Q: The target is a DUF2007 domain-containing protein from Cytophagales: MRKVWQKVFEDTSAHRAEIVRAILETEGLNPVIVDLKDSSYHFGKFEVRVDSMHVLEAIGIIKKDINFE

The starting antibody Fv, numbered sequentially along each chain, is: VH: QVQLQQWGAGLLKPSETLSLTCGVYGESIRSAFRSWVRQPPGKRLEWIGEITPRGITFYHPSLKSRVTISLDMSKNQFSLNLTSVTAADTAVYFCARVDVRSYGSLDPWGQGTLVTVSS VL: DIQMTQSPSFVSASVGDRVTITCRASQGISKYLAWYQQKPGKAPKLVIYAASKLASGVPSRFSGSGSGTEFTLTISSLQPEDFATYYCQHLHYHVSFGQGTKLEIK

This is the structural model for those sequences.
């Protein structure tokens, strides 16, 4: 594949992952969700990933605009 | 600015399917999550579910087996189907915009549709 | 699931009074709570989001506070148009509403 995808967020809730993805998408960071429950390893998590070129911007947006804690 | 307007049949017999549509005006349907909420007469608001721009749905567990929320991108509309209705489904039904940047608050709401299921 | 409990169920107050309504979450929800105002026959209207942020067009006499499990909505000087039912809502993982607080004007 053509890009290096790095994790910028993870949660056991699909809903929280979709919120993070939606915010990053509106910022033009082209995020994807990876559902690790479908893997043979069964991690029970959803990850939001971006291209490595967007990681710092994505993490900054998540810290500023997205705080589930 | 953003406005939601809803329509659909308000009187049903038991076992019929409730079907409501919400039109989105002043923004693309892809710019927010879309939700349905209902309020039985004299009772609290009850969240039914929501749908993301990608078509991912989240439903209240008590309704999951009977509910479908759908997007129509070409018409800038979203819909609610609730199958096998009973008198317990009598309520005012609202569509709403889920603002992800306000942490999922609902603003604005549609005008509401009273749905009555005859006993 | 996170349950939201409001108190009191009813408030009877006069114009000019300070009114405080409480919402308690069964688990910590940080600041992710909204308050809605609903008048009879109308759709709810957003008043406060993120526990303390005033929604657009809402008078400054409305304020919200709290974090974790206990939240308040305060109207600093009650006006006749503030007669309504108020609902709190958890904004994240388990979207749920409180049972409502009806504010009646004496």
């Amino acid at each position: 594949m053509r890009k290096v995808w790095q994790k910028v967020f993870e949660d056991t809730s699909a809903h929280r992952a979709e919120i993070v993805r939606a915010i990053l998408e509106t910022e033009g960071l082209n995020p994807v969700i990876v559902d690790l429950k479908d893997s043979s390893y069964h991690f029970g998590k959803f990850e939001v990933r971006v291209d490595s070129m967007h990681v710092l911007e994505a993490i900054g947006i998540i810290k500023k605009d997205i705080n589930f804690e | 600015q953003v406005q939601l307007q809803q329509w659909g049949a308000g009187l049903l017999k038991p076992s019929e399917t409730l079907s409501l549509t919400c039109g989105v005006y002043g923004e693309s349907i892809r710019s927010a999550f879309r939700s349905w909420v209902r309020q039985p007469p004299g009772k609290r608001l009850e969240w039914i579910g929501e749908i993301t721009p990608r078509g991912i749905t989240f439903y209240h567990p008590s309704l999951k087996s009977r509910v479908t929320i759908s997007l129509d991108m070409s018409k800038n509309q979203f819909s609610l189907n609730l199958t096998s209705v009973t008198a317990a489904d009598t309520a005012v039904y609202f569509c709403a915009r889920v603002d992800v940047r306000s942490y999922g608050s609902l603003d604005p709401w549609g005008q509401g549709t009273l749905v009555t299921v005859s006993s | 699931d996170i349950q939201m409990t409001q108190s009191p169920s009813f408030v009877s107050a006069s114009v000019g009074d300070r009114v405080t309504i409480t919402c308690r979450a069964s688990q910590g929800i940080s600041k992710y709570l909204a308050w809605y105002q609903q008048k009879p026959g109308k759709a709810p209207k957003l008043v406060i989001y993120a526990a303390s942020k005033l929604a657009s067009g809402v008078p400054s006499r409305f304020s919200g506070s709290g974090s974790g499990t206990e939240f308040t909505l305060t109207i600093s000087s009650l006006q006749p148009e503030d007669f309504a039912t108020y609902y709190c809502q958890h904004l994240h993982y388990h979207v749920s509403f409180g049972q409502g607080t009806k504010l009646e004007i004496k």

A: Every structure and outcome here is a model's prediction, untested by experiment.

Q: Do tyrosine in place of VH Arg54 and phenylalanine in place of VL Tyr93 make a better predicted binder?

A: No, a far worse one, with no reliable pose. In the parent, VH Arg54 in CDR-H2 forms a salt bridge with the target's Glu18, and VL Tyr93 in CDR-L3 rests against the target's Ser13. Losing the bridge may hurt, but the two changes can't be separated.

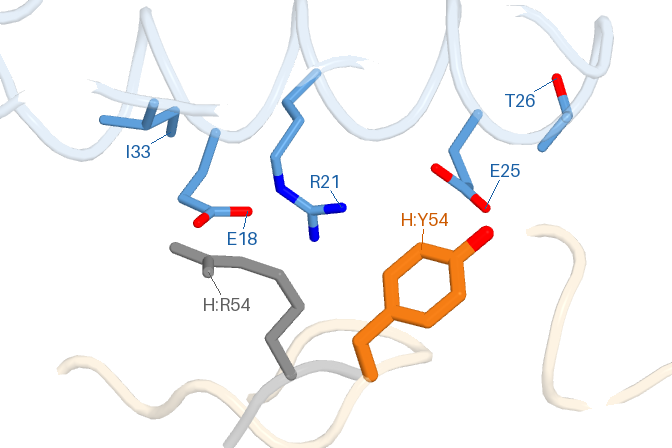
Tyrosine in place of VH Arg54 near the target's Glu18 and Arg21, with the old side chain gray, the new one orange and target residues blue. Only one of the repeated predictions is pictured each time, with dashes for its possible hydrogen bonds; the discussion ignores those that don't recur across predictions.

Q: Should arginine in place of VL Tyr32 be considered a gain-of-binding variant?

A: No, predicted binding is about neutral, so the parent stays. In CDR-L1, both side chains lie against the target's Asn67 and Phe68 and hydrogen-bond to the Asn67 backbone. Arginine adds a bond to the Phe68 backbone, without evident benefit.

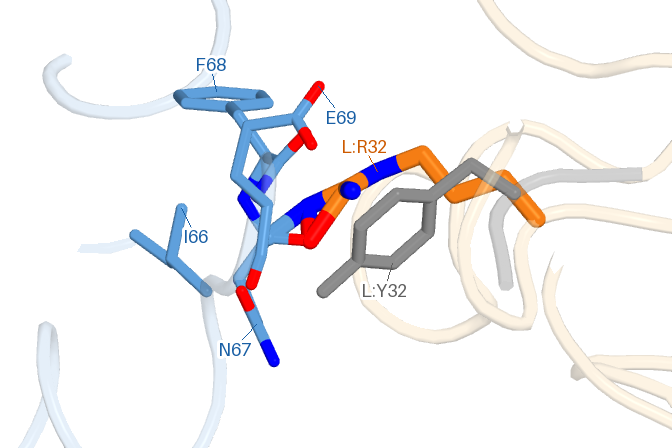
Arginine in place of VL Tyr32, beside the target's Asn67 and Phe68.

Q: Is aspartate in place of VL Tyr93 likely to make the binder stickier?

A: Yes, likely stickier, and this becomes the parent. Tyrosine only leans on the target's Ser13, whereas aspartate hydrogen-bonds to it, which may help. VL Tyr32 also picks up the target's Arg16, although CDR-L1 loses bonds to the target's backbone at Asn67 and Glu69.

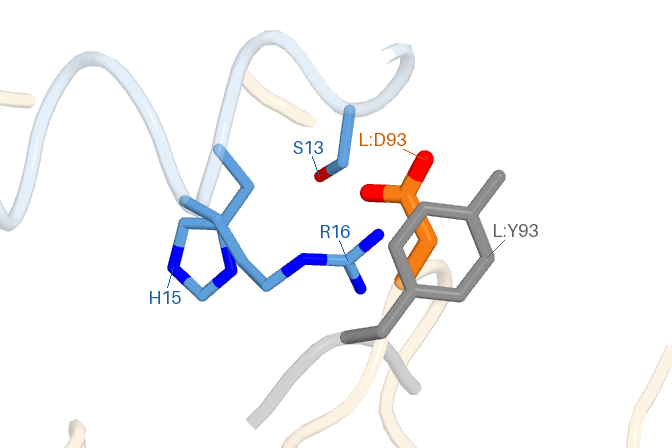
Aspartate in place of VL Tyr93, with the target's Ser13, His15 and Arg16.

Q: Does glutamine in place of VH Arg101 improve predicted binding?

A: No, it's much the same, and arginine stays. From CDR-H3, arginine hydrogen-bonds to the target's Thr26 and forms salt bridges with its Glu27 and Asp65. Glutamine merely grazes the target's Ile23 and Thr26, so those bridges seem dispensable here.

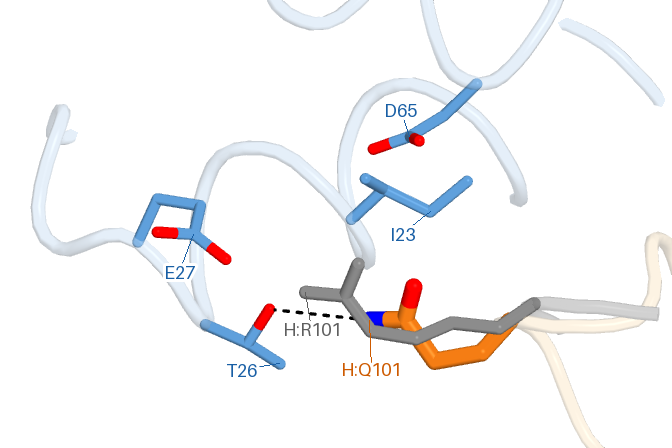
Glutamine in place of VH Arg101, with the target's Thr26, Glu27 and Asp65.

Q: Would glycine in place of VH Phe58 count as a gain of binding?

A: No, it is predicted to lose heavily, and no dependable pose emerges. The CDR-H2 ring covers Ala14, His15 and Glu18 on a target helix. Glycine has no side chain, so it presumably leaves that patch bare.

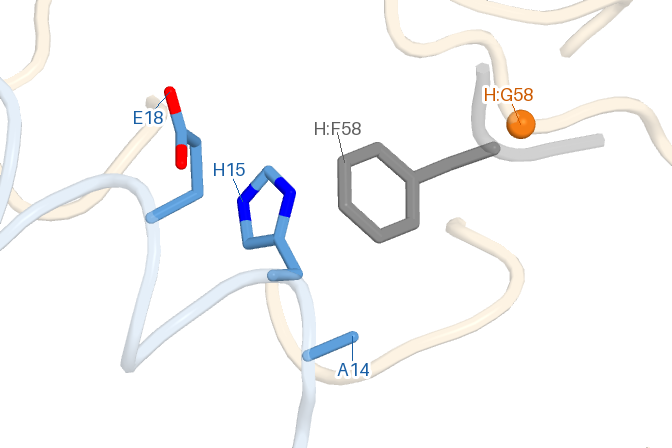
Glycine in place of VH Phe58, by the target's Ala14, His15 and Glu18.

Q: Are tyrosine in place of VH Phe33 and leucine in place of VH Val100 likely to make it stickier?

A: No, likely far less sticky, with the pose uncertain. VH Phe33 in CDR-H1 sits against the target's Glu18, Ile19 and Ala22, and VH Val100 in CDR-H3 also meets Ala22. An added hydroxyl or a reshaped aliphatic side chain could crowd this spot.

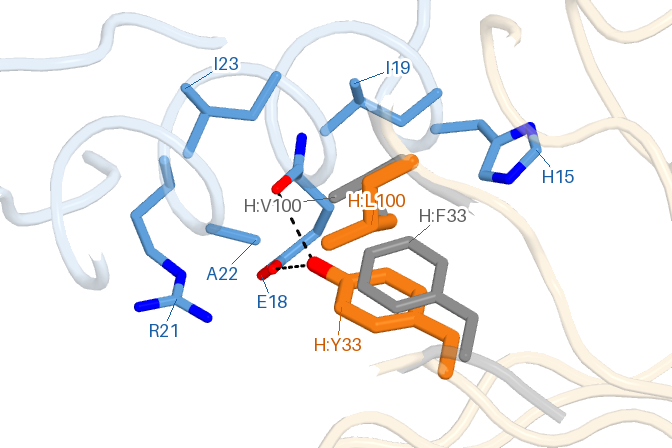
Tyrosine in place of VH Phe33 and leucine in place of VH Val100, near the target's Ile19 and Ala22.

Q: Does tyrosine in place of VH Phe33, with glutamate in place of VL Ser30, give a better predicted binder?

A: No, a far worse one, again without a trustworthy pose. VL Ser30 only skims the target's Phe68 and Glu69, where glutamate could meet charge repulsion. Suspicion falls on the tyrosine shared by both pairs, but it is never tried alone.

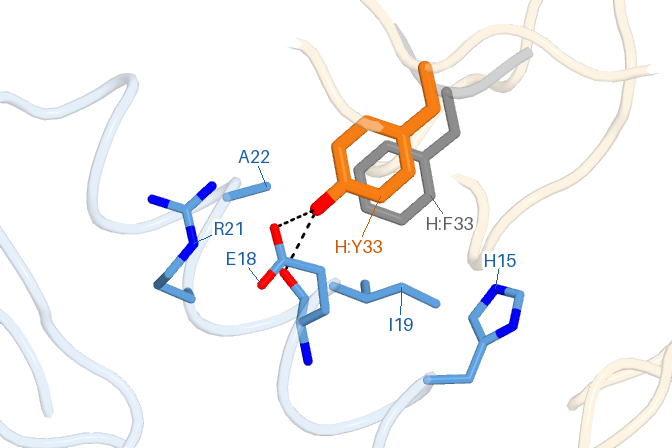
Tyrosine in place of VH Phe33, with the target's Glu18, Ile19 and Ala22.

Q: Is isoleucine in place of VH Val100 a gain-of-binding variant?

A: Yes, it gains predicted binding and is carried forward. Isoleucine keeps valine's branching, and with one more carbon touches the target's Ile23 as well as Ala22, probably filling this hydrophobic patch better. VH Tyr103 trades bonds to the target's backbone for packing against its Arg16 and Ile19.

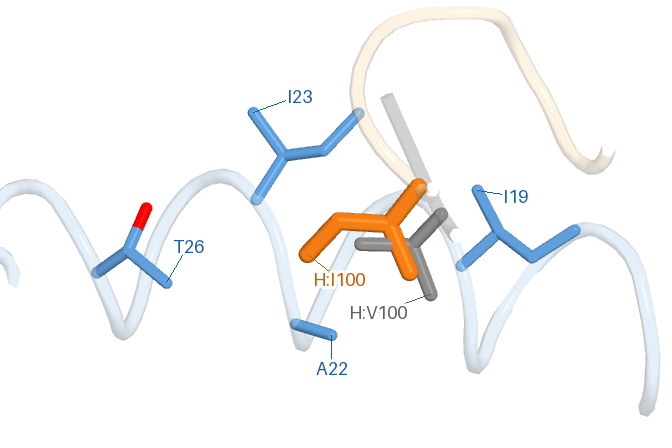
Isoleucine in place of VH Val100, facing the target's Ala22 and Ile23.

Q: Is proline in place of VH Ser105 likely to make it stickier?

A: No, likely less sticky, so serine stays. Neither residue keeps a steady contact with the target, and the contacts don't explain the loss. Proline may constrain the CDR-H3 backbone unfavorably.

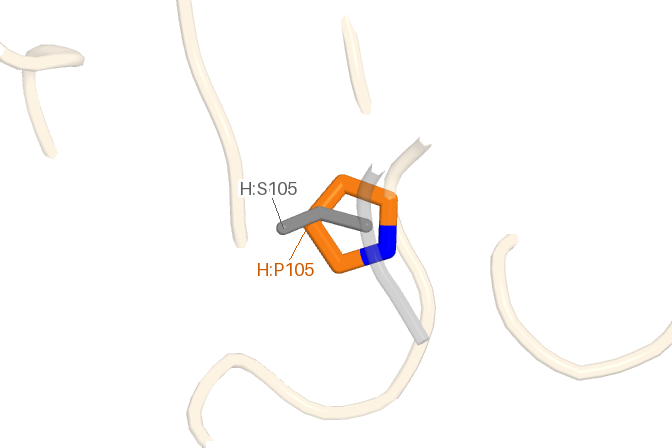
Proline in place of VH Ser105, with no target residue close enough to draw.

Q: Does alanine in place of VL Asp93 make a better predicted binder?

A: No, a worse one. In this parent, aspartate only brushes the target's Thr12, Ser13 and His15, and alanine brushes just Ser13. Alanine may be too small, though such light contacts are thin evidence.

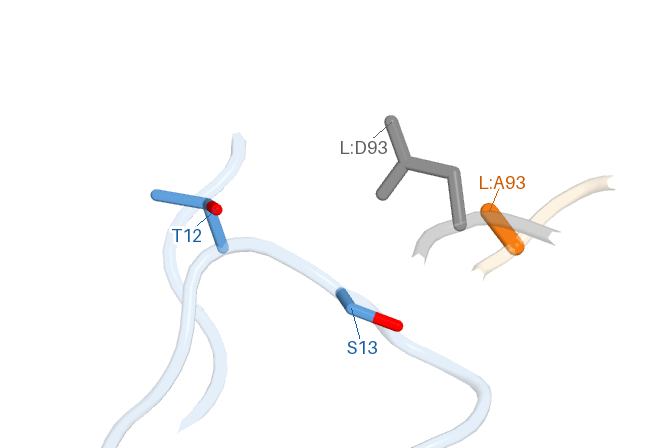
Alanine in place of VL Asp93, near the target's Thr12 and Ser13.

Q: Should lysine in place of VH Phe58 be considered a gain of binding?

A: No, the predicted loss is large, and the pose is unresolved. Lysine could in principle pair with the target's Glu18, but it lacks the flat face that covers Ala14 and His15. Together with glycine, this suggests the ring matters.

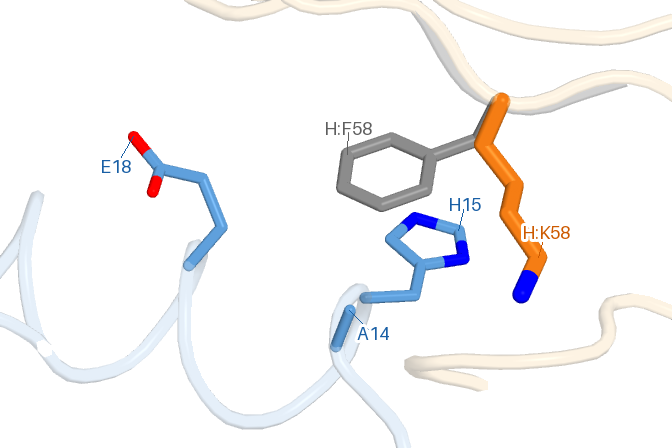
Lysine in place of VH Phe58, overlaid on the parent's pose by the target's Ala14, His15 and Glu18.

Q: Is asparagine in place of VH Ile100 likely to make it stickier?

A: No, likely far less sticky. It touches the target's Ile19 and Ile23 rather than Ala22 and Ile23, and a polar amide probably suits that greasy surface poorly. VH Arg101 also loses its bond to the target's Thr26, and VL Leu91 its packing on the target's His15 and Ile19.

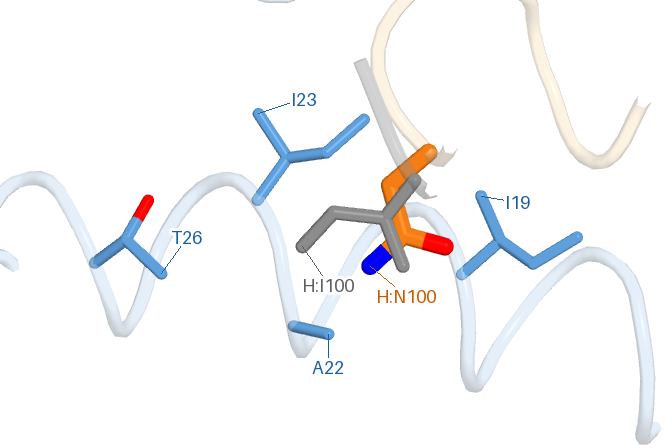
Asparagine in place of VH Ile100, with the target's Ile19, Ala22 and Ile23.

Q: Does tyrosine in place of VH Gly104 improve predicted binding?

A: Yes, and it becomes the parent. Glycine scarcely reaches the target's Ile19, and tyrosine only grazes its His15 and Ile19, so the benefit may be indirect. The pose shifts, bringing VH Ile100, Arg101 and Tyr103 against the target's Ile19, Ile23 and Asp65 respectively, while some other packing is lost.

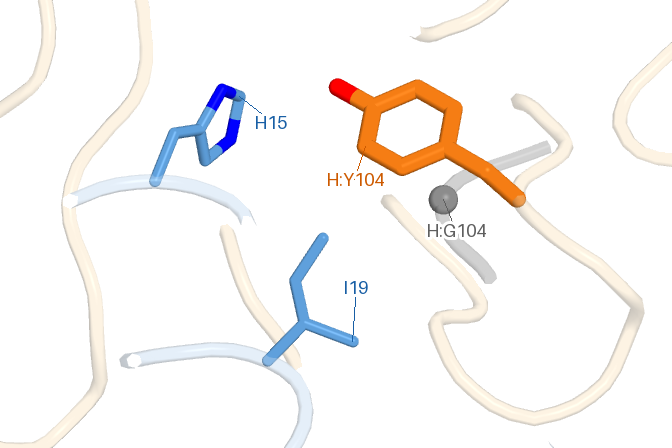
Tyrosine in place of VH Gly104, beside the target's His15 and Ile19.

Q: Would valine in place of VL Asp93 count as a gain-of-binding variant?

A: No, predicted binding is roughly neutral, and aspartate stays. Valine gives up the salt bridge that aspartate now makes with the target's Arg16, but keeps the binder's backbone hydrogen bond to the target's His15. Since tyrosine and alanine both trail aspartate in earlier parents, moderate size may matter more than charge.

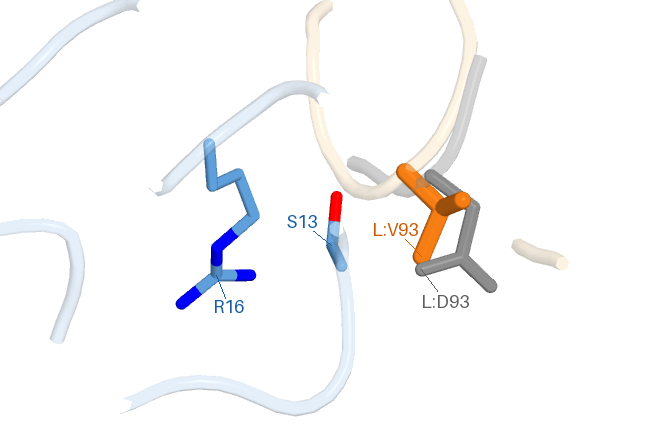
Valine in place of VL Asp93, with the target's Ser13 and Arg16.

Q: Is leucine in place of VH Arg101 likely to make it stickier?

A: No, likely less sticky. Arginine's packing, hydrogen bond and salt bridges give way to a glancing touch on the target's Thr26, and VL Ser30 loses its hold on the target's tail. Glutamine is tolerated in an earlier parent, so polarity may be what this acidic edge needs.

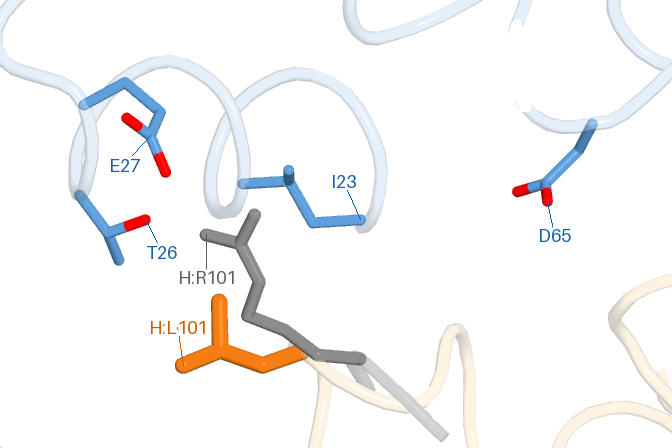
Leucine in place of VH Arg101, with the target's Ile23, Thr26, Glu27 and Asp65.

Q: Do serine in place of VH Glu50 and glutamate in place of VL Ile29 make a better predicted binder?

A: Yes, and both are kept. VH Glu50 in CDR-H2 hydrogen-bonds to the target's His15. Serine makes no lasting contact, and VH Tyr104 bonds to that histidine instead, perhaps using the freed space. VL position 29 hardly touches the target's Phe68 either way. VH Tyr103 gains contacts with the target's Asp65 and Ile66, while VL Ser30 loses its own. Neither change can be credited alone.

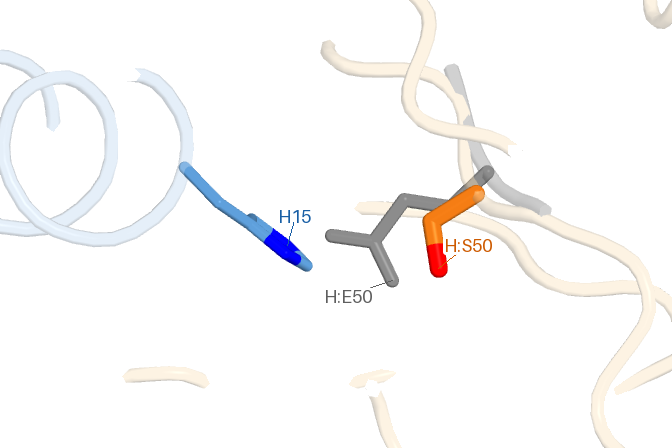
Serine in place of VH Glu50, near the target's His15.

Q: Which design is best overall?

A: That one, predicted to bind far better than the start, with a confidently modelled interface. It carries VH Ser50, Ile100 and Tyr104, and VL Glu29 and Asp93.

Its sequence is: VH: QVQLQQWGAGLLKPSETLSLTCGVYGESIRSAFRSWVRQPPGKRLEWIGSITPRGITFYHPSLKSRVTISLDMSKNQFSLNLTSVTAADTAVYFCARVDIRSYYSLDPWGQGTLVTVSS VL: DIQMTQSPSFVSASVGDRVTITCRASQGESKYLAWYQQKPGKAPKLVIYAASKLASGVPSRFSGSGSGTEFTLTISSLQPEDFATYYCQHLHDHVSFGQGTKLEIK

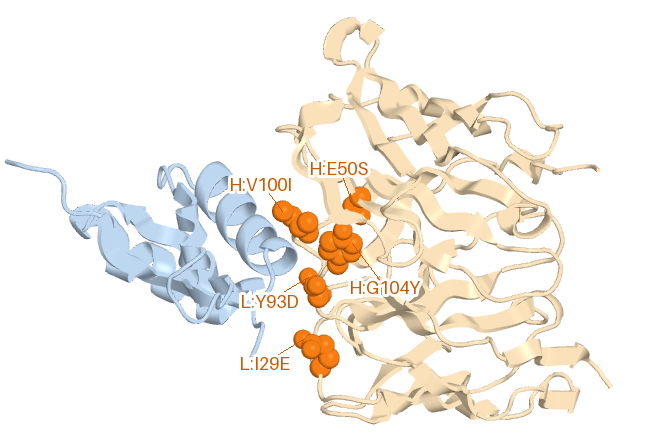
The whole final complex, with the target pale blue, the binder pale orange and side chains that differ from the start as orange spheres.

Q: What does this target want from a binder?

A: The predictions favor hydrophobic cover for its helix from Ala14 to Ile23: a ring at VH 58, isoleucine at VH 100 and, less certainly, phenylalanine at VH 33. They favor tyrosine at VH 104 beside the target's His15, and the best model keeps VH Arg54 paired with the target's Glu18, while VH Tyr103 and VL Tyr32 hold the region around the target's Ile66. At the edges, they favor a polar side chain at VH 101 and a medium-sized one at VL 93, with charge apparently optional.

They argue against glycine or lysine at VH 58, asparagine at VH 100, leucine at VH 101, proline at VH 105 and alanine at VL 93. Tyrosine at VH 33 or VH 54 is suspect, though only on evidence from paired changes.